The target was an isochorismatase-like domain-containing protein from Acidocella.

Target sequence: MKKTALLVIDVQNIYAAPESPLYVSSIEHSLANINLLIEAFSKAAKPVIYVRHVHRADGRDAGRMFDFGGAAEPVSFVEGAEESAYVPQLHIADAGLHITKRRYSSFEGTELDGILRSLGCDGVAICGYMTNFCCDTTARAAHDKDYFVDFIADATGAPALSETYTEAHIIEAVSTTLAAGFARIYGTAAYIDGLR

Starting minibinder sequence: SGYFSPEERALRAQLIRDLKAFLKYVHKAAKASEDPEAKARYEQAMKDIRILLIQLRYGGWSYEQAQAFLEEHGLADMFDAFRRR

In silico complex, binder last:
């Protein structure tokens, strides 16, 4: 019997504030879908695992996160900062598990693999932010650790990368590539219907 | 380009800090606007500033490309005035 955990990735204020450089324009819609997934998994007694991306204020845990392009940028996602807190409208399941991460993949340098193994999970369902960063890298890492991956595309989001490379283009490109060898792609409503 | 001198890196870092503060300033102006057309112009400016910040962080844009973008999108005068405060 397949056992799937829901990974709720980086549902943090930095993506929800219009004055944030990383504002996700679909935040109201994608967050509503995330909350529906959380409720459905909780009702089915399936694990819900929340992941927050955080860094030390001094940036000593950041690796290349802020200097990969050759120019050092100020550290963001600082632990304790308002931008790093969960979005207030995020539903927190009573039995939810919570971890922090410091790289794009939710597996890199975290207890996630150990938690999933301990819970007897052989699959993950992915939602959260950003579609093309933490969600994408986590999906690929989960695949390479022999998990089944369900990528819930309309429960993810990302800021546009340019005037013409919009959120919709990003979701399509990531979903198409993942579907070719890593994951099954779902919409939220269809996925919840299949949990029964 | 993907490789910048130490001087260019410092200019880019300061520009990013200033643009983040400018984005907050424009957001407050958008919220305070009672005229729908002024509000729409501020909201478009916020979208443009966010794209610029993305391009500086992920797209490898130089300081000169960022200045050109501000000029092309009609933001240079407002941004310069904001920085002089």
């Amino acid at each position: 019997m397949k056992k799937t955990a829901l990974l709720v990735i980086d549902v943090q204020n930095i993506y929800a504030a219009p004055e944030s450089p990383l504002y996700v324009s679909s935040i109201e819609h994608s967050l509503a879908n995330i909350n529906l997934l959380i409720e459905a998994f909780s009702k089915a007694a399936k694990p819900v695992i929340y992941v927050r991306h955080v860094h030390r204020a001094d940036g000593r845990d950041a690796g290349r996160m802020f200097d990969f392009g050759g120019a050092a940028e100020p550290v963001s996602f600082v632990e304790g900062a308002e931008e790093s807190a969960y979005v207030p409208q995020l539903h927190i399941a009573d039995a939810g598990l919570h971890i922090t991460k410091r790289r794009y993949s939710s597996f890199e340098g975290t207890e996630l693999d150990g938690i999933l193994r301990s819970l007897g999970c052989d699959g993950v369902a992915i939602c959260g932010y950003m579609t093309n960063f933490c969600c994408d890298t986590t999906a690929r890492a989960a695949h390479d650790k022999d998990y089944f991956v369900d990528f819930i595309a309309d429960a993810t989001g990302a800021p546009a990368l340019s005037e013409t490379y919009t959120e919709a283009h990003i979701i399509e490109a990531v979903s198409t590539t993942l579907a070719a060898g890593f994951a099954r792609i779902y919409g939220t409503a269809a996925y919840i219907d299949g949990l029964r | 380009s993907g490789y910048f001198s130490p001087e260019e890196r410092a200019l880019r870092a300061q520009l990013i800090r200033d643009l983040k503060a400018f984005l907050k300033y424009v957001h407050k102006a958008a919220k305070a606007s009672e005229d729908p057309e002024a509000k729409a112009r501020y909201e478009q400016a916020m979208k443009d500033i966010r794209i610029l910040l993305i391009q500086l962080r992920y797209g490898g844009w130089s300081y000169e490309q960022a200045q050109a973008f501000l000029e092309e999108h009609g933001l240079a005068d407002m941004f310069d005035a904001f920085r002089r405060r």

All structures and effects described here were predicted by computation, and none was measured.

## Variant 1: L56P and R57N

Together, L56P and R57N, in the binder's second helix, were predicted to leave binding essentially unchanged. Arg57 had rested against target Phe66 and Glu73, whereas the shorter asparagine made no lasting contact. Pro56, replacing a leucine with no stable target partner, only grazed target Phe68. Binder Tyr58 left Phe68, while binder Leu23 gained target Ser20. The starting design remained the current lead.

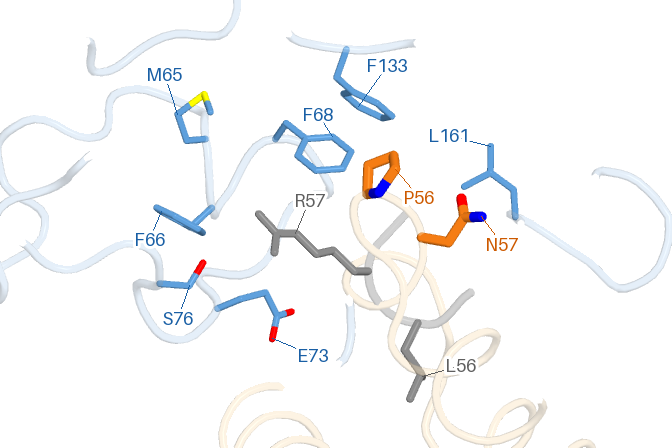
L56P and R57N near target Phe66, Phe68 and Glu73, with old side chains in gray, new ones in orange and target residues in blue. Dashes in these pictures mark polar contacts in a single prediction; the text goes by what most predictions agree on, which may be fewer bonds.

## Variant 2: H27Y

H27Y, in the first helix, was computed to be about neutral and was not kept. Tyrosine lay against target Pro18 and Glu19 as histidine had, but lacked its hydrogen bond to Glu19. Ring packing on this loop may therefore have mattered more than that bond.

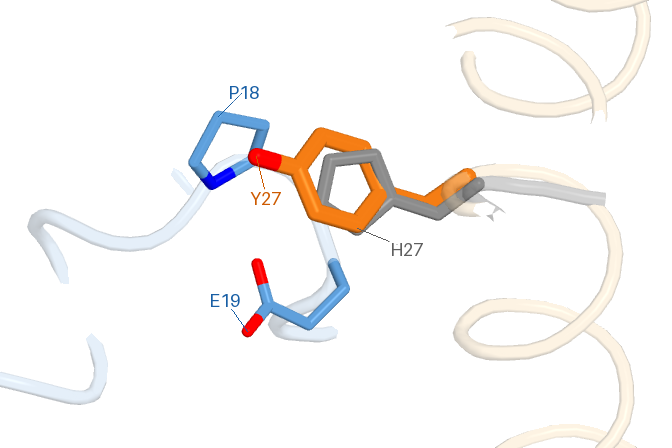
H27Y beside target Pro18 and Glu19.

## Variant 3: R57H

R57H was predicted to improve binding, and the variant became the current lead. In place of arginine's contacts with target Phe66 and Glu73, histidine sat against target Pro74 and hydrogen-bonded to its backbone. A compact ring able to do both plausibly suited this loop better than a long, flexible chain. Elsewhere, binder Phe4 and Arg12 engaged target Phe68 as Tyr58 left it, and binder Ile51 took over from Ile54 at target Leu161.

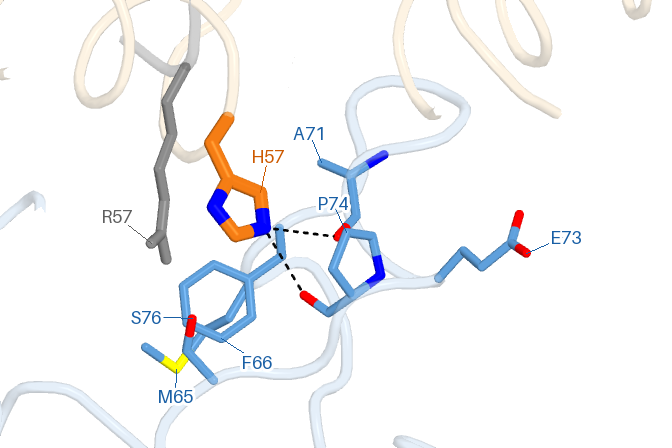
R57H with target Phe66, Glu73 and Pro74.

## Variant 4: L23F and L53E

The pairing of L23F in the first helix with L53E in the second was computed to be strongly unfavorable. No reliable binding arrangement emerged. In the current lead both leucines met target Pro21, and Leu23 also touched Glu19. A bulky ring or a charged carboxylate could have disturbed this largely nonpolar contact, although the variant did not separate the two.

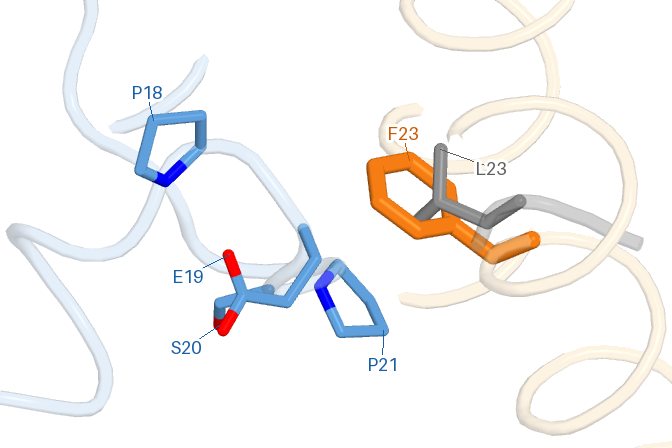
L23F beside target Pro18, Glu19, Ser20 and Pro21.

## Variant 5: R9H

R9H, early in the first helix, was predicted to impair binding severely. Arginine had lain against target Gly70, and histidine met Ala71 instead. So small a shift did not account for the size of the effect, though the rigid ring may have fitted poorly against this stretch of the target.

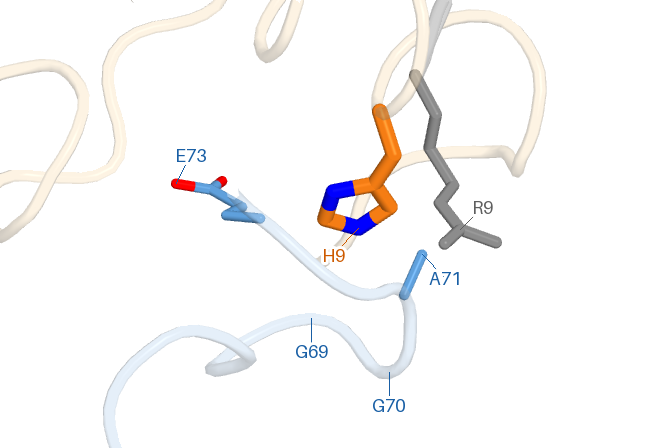
R9H near target Gly69, Gly70, Ala71 and Glu73.

## Variant 6: I16V and R50Y

A large impairment of binding was predicted for I16V with R50Y, and the binder could not be placed with confidence. Ile16, in the first helix, had only brushed target Pro74. Arg50, in the second, had hydrogen-bonded to the backbone of target Pro18 while lying along Pro21 and Tyr23. Tyrosine lacks arginine's flexibility and multiple donor groups, making R50Y the likelier, though unproven, cause.

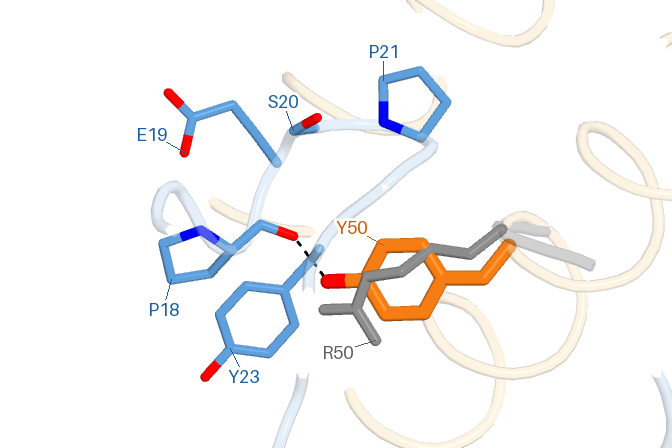
R50Y with target Pro18, Pro21 and Tyr23.

## Variant 7: R17Q

On its own, R17Q was computed to be unfavorable. Arg17, in the first helix, had formed a salt bridge with target Glu73, and the shorter, neutral glutamine held no persistent contact. The result suggested that positive charge near this acidic residue was useful.

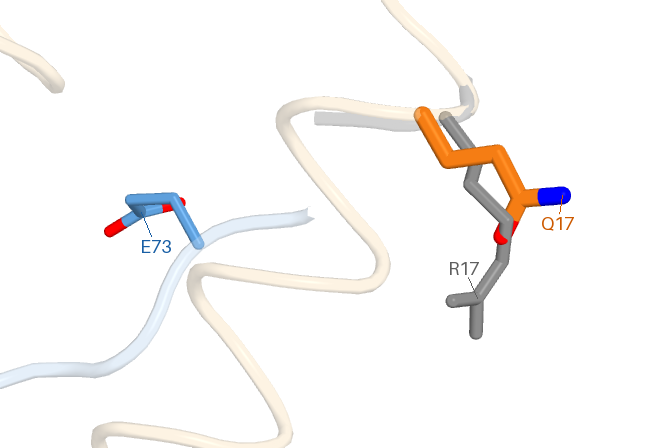
R17Q and target Glu73.

## Variant 8: I51Q and G60F

Combining I51Q with G60F was predicted to impair binding greatly. The modelled complex was too uncertain to interpret. Ile51, in the second helix, had nestled against target Leu161 and Ser162, and Gly60, in the following loop, had only skimmed target Phe68. Glutamine may have weakened a nonpolar contact, or phenylalanine may have strained a turn that relied on glycine's flexibility.

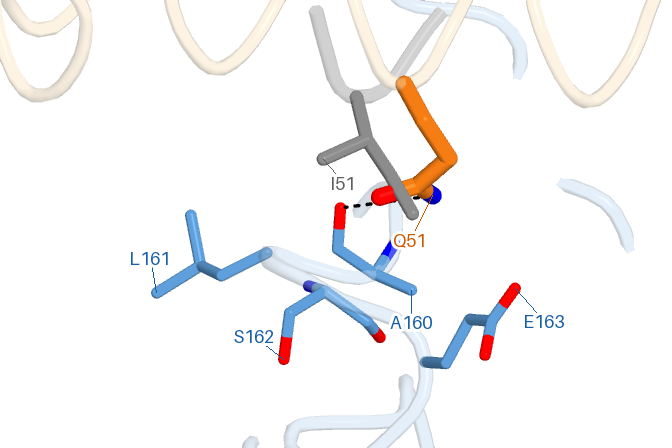
I51Q beside target Ala160, Leu161, Ser162 and Glu163.

## Variant 9: R12I and H27N

R12I and H27N, both in the first helix, were jointly computed to be unfavorable. Isoleucine could not reproduce the hydrogen bond from Arg12 to the backbone of target Phe68, and only grazed Ala71. Asn27 still touched target Glu19 but lost histidine's hydrogen bond to it and the contact with Pro18. Binder Phe4 also left Phe68. Both ends of the helix thus appeared to loosen, and neither change could be singled out.

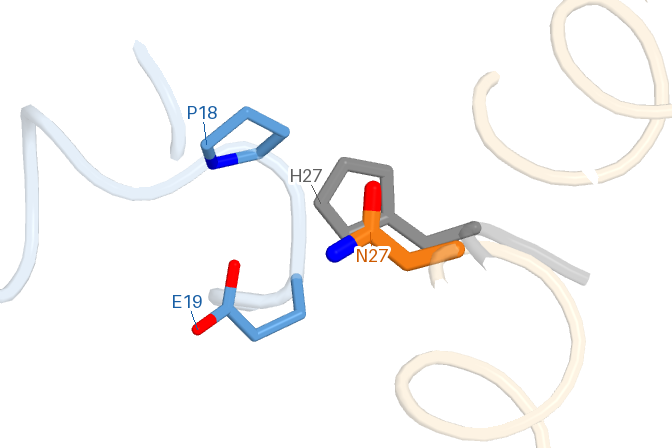
H27N beside target Pro18 and Glu19.

## Variant 10: M46R, R50K and H73F

The set of M46R, R50K and H73F proved highly unfavorable in the computation. It yielded no dependable placement on the target. Met46 and Arg50, in the second helix, had both engaged target Pro18, while binder His73, in the third, had scarcely reached target Glu163. Lysine preserves arginine's charge but not its flat guanidinium group, which may have mattered, as may the new charge at position 46.

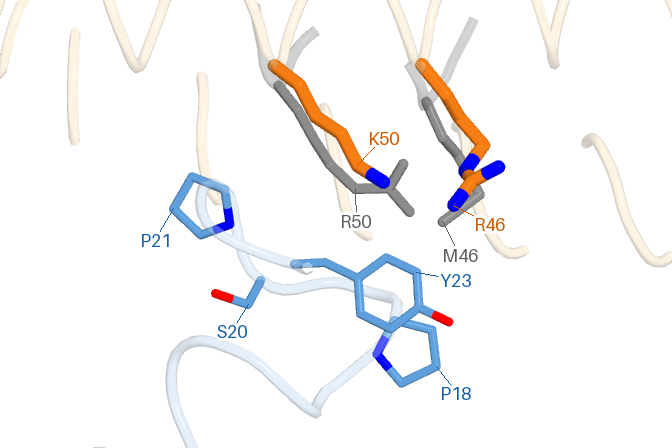
M46R and R50K with target Pro18, Ser20, Pro21 and Tyr23.

## Variant 11: I51M and G60L

With I51M and G60L, binding was predicted to be much impaired. The binder shifted on the target. Met51 retained target Ser162 but not Leu161, which binder Ile54 picked up, and Leu60 lacked even glycine's faint contact with target Phe68. Binder Phe4 and Arg12 also lost Phe68. As in variant 8, the branched isoleucine and the loop glycine were replaced together, so either could have been responsible.

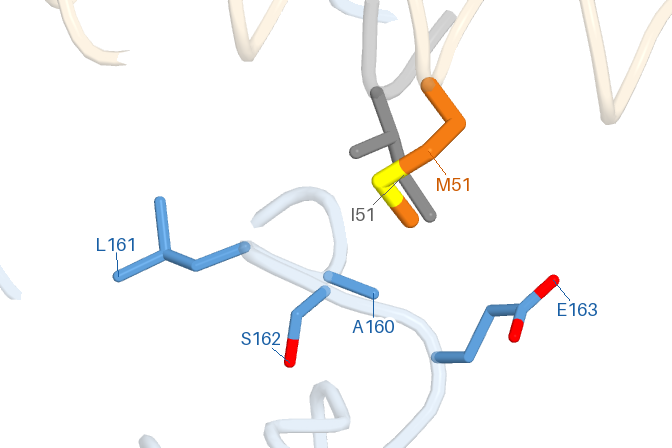
I51M beside target Ala160, Leu161, Ser162 and Glu163.

## Variant 12: I49L and E64A

I49L in the second helix and E64A in the third were together computed to be favorable, and both entered the current lead. Neither position held a stable target contact before or after. Binder Phe4 gained target Gly69, and the Arg12 hydrogen bond moved from the backbone of Phe68 to that of Gly69. These adjustments did not clearly explain the gain. Leucine and alanine both favor helices, so an indirect effect through the binder's fold was possible.

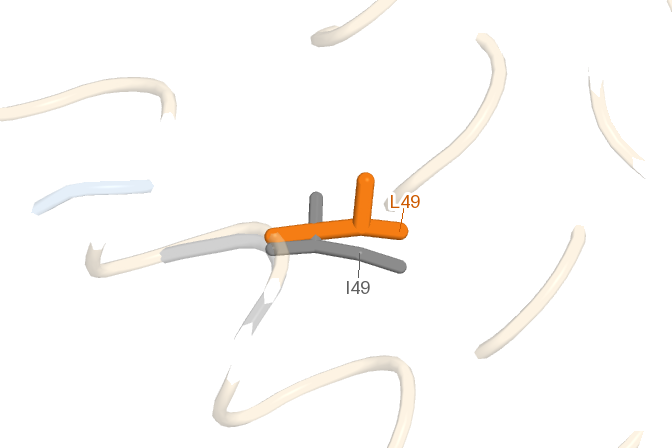
I49L, with no target residue close enough to be drawn.

## Variant 13: A13E and R50T

A13E plus R50T was predicted to impair binding sharply, leaving no trustworthy model of the complex. Ala13, in the first helix, had sat against target Glu73, where a glutamate would be expected to meet repulsion. Threonine was probably too short to replace Arg50 at target Pro18, Pro21 and Tyr23. Either change could have sufficed.

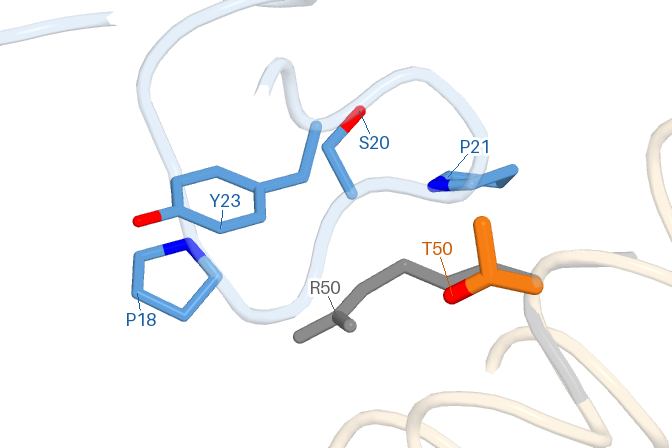
R50T near target Pro18, Pro21 and Tyr23, with the variant laid onto the earlier design's pose.

## Variant 14: R9A, H27Y and L53I

Introduced together, R9A, H27Y and L53I were predicted to improve binding, and all were carried into the current lead. Arg9 had by then formed a salt bridge with target Asp67 and touched Gly70, whereas alanine only brushed Glu73. Binder Phe4 and Arg12 left target Gly69, Arg12 formed a salt bridge with Glu73, and binder Ala13 gained target Ala72. Tyr27 kept the packing on target Pro18 and Glu19 without the hydrogen bond, and Ile53 kept target Pro21.

A small residue at position 9 may have let the helix settle differently, consistent with histidine fitting poorly there. No change could be credited individually, however, and H27Y alone had been about neutral in the starting design.

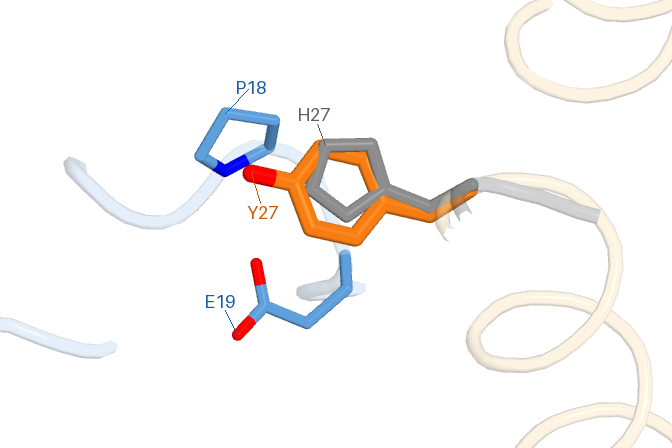
H27Y with target Pro18 and Glu19.

## Variant 15: L23F

L23F alone was computed to be strongly unfavorable. Leucine had spanned target Glu19, Ser20 and Pro21, but phenylalanine lost Pro21. Nearby, binder Lys24 left target Glu19 and binder Met46 left target Pro18. Binder Tyr3 exchanged its hydrogen bond to target Arg64 for a backbone one with Phe68. The larger ring probably pushed the binder off the Pro18 loop, which could also have contributed in variant 4.

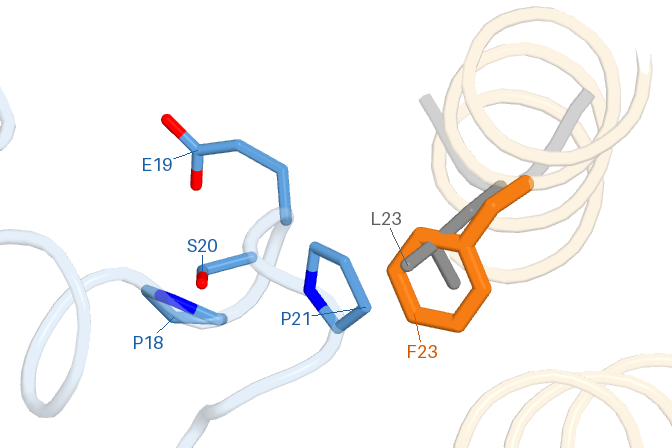
L23F against target Pro18, Glu19, Ser20 and Pro21.

## Variant 16: R12H and M46Q

For R12H with M46Q, the prediction was a major impairment of binding. His12 lost arginine's salt bridge with target Glu73 and only skimmed Ala71, while the more polar Gln46 kept just a trace of methionine's contact with target Pro18. Binder Tyr3 and Phe4 both left target Phe68. New contacts, including a hydrogen bond from binder His57 to Glu73, apparently did not compensate, and the share of each change remained unknown.

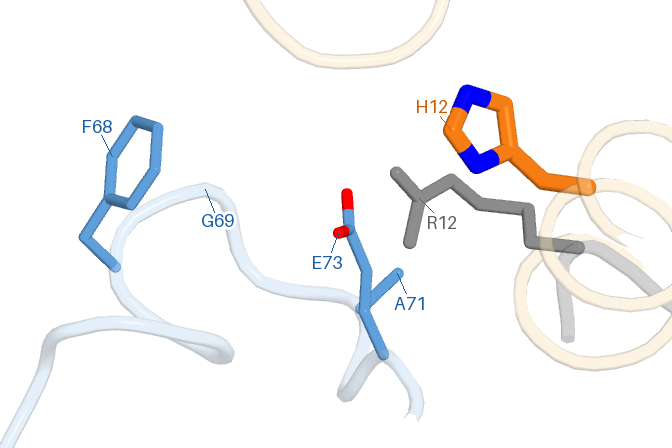
R12H near target Phe68, Gly69, Ala71 and Glu73.

## Resulting design and target preferences

Variant 14 was the best design overall, carrying R9A, H27Y, I49L, L53I, R57H and E64A. It was predicted to bind far better than the starting design, with a confidently modelled interface.

Final sequence: SGYFSPEEAALRAQLIRDLKAFLKYVYKAAKASEDPEAKARYEQAMKDLRILIIQLHYGGWSYAQAQAFLEEHGLADMFDAFRRR

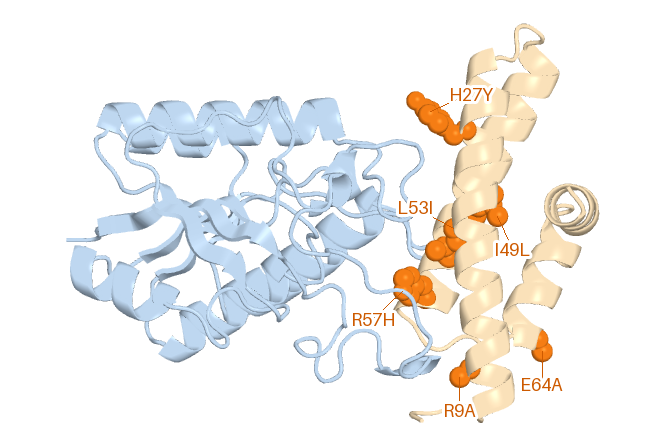
The whole final complex, with the target in pale blue, the binder in pale orange and side chains that differ from the start as orange spheres.

At the target loop from Pro18 to Tyr23, the predictions favored close-fitting side chains: leucine at binder position 23, histidine or tyrosine at 27, methionine at 46, leucine or isoleucine at 53, and arginine at 50 to reach the Pro18 backbone. Around target Glu73 and Pro74, they favored arginine at 12 and 17, alanine at 13, and histidine at 57, with alanine accepted at 9. The aromatic binder residues Tyr3 and Phe4 covered target Phe68, and Tyr58 lay against Leu22, Phe66 and Ser76. At the target loop from Pro159 to Glu163, binder Ile51 and Ile54 supplied nonpolar packing, while Gln55 and His73 supplied hydrogen bonds.

The clearest changes to avoid, each unfavorable alone in the predictions, were L23F, R9H and R17Q. Replacing Arg12, Met46, Arg50, Ile51 or Gly60, or placing glutamate at 13 or 53, was also disfavored, although these changes were only ever made alongside others.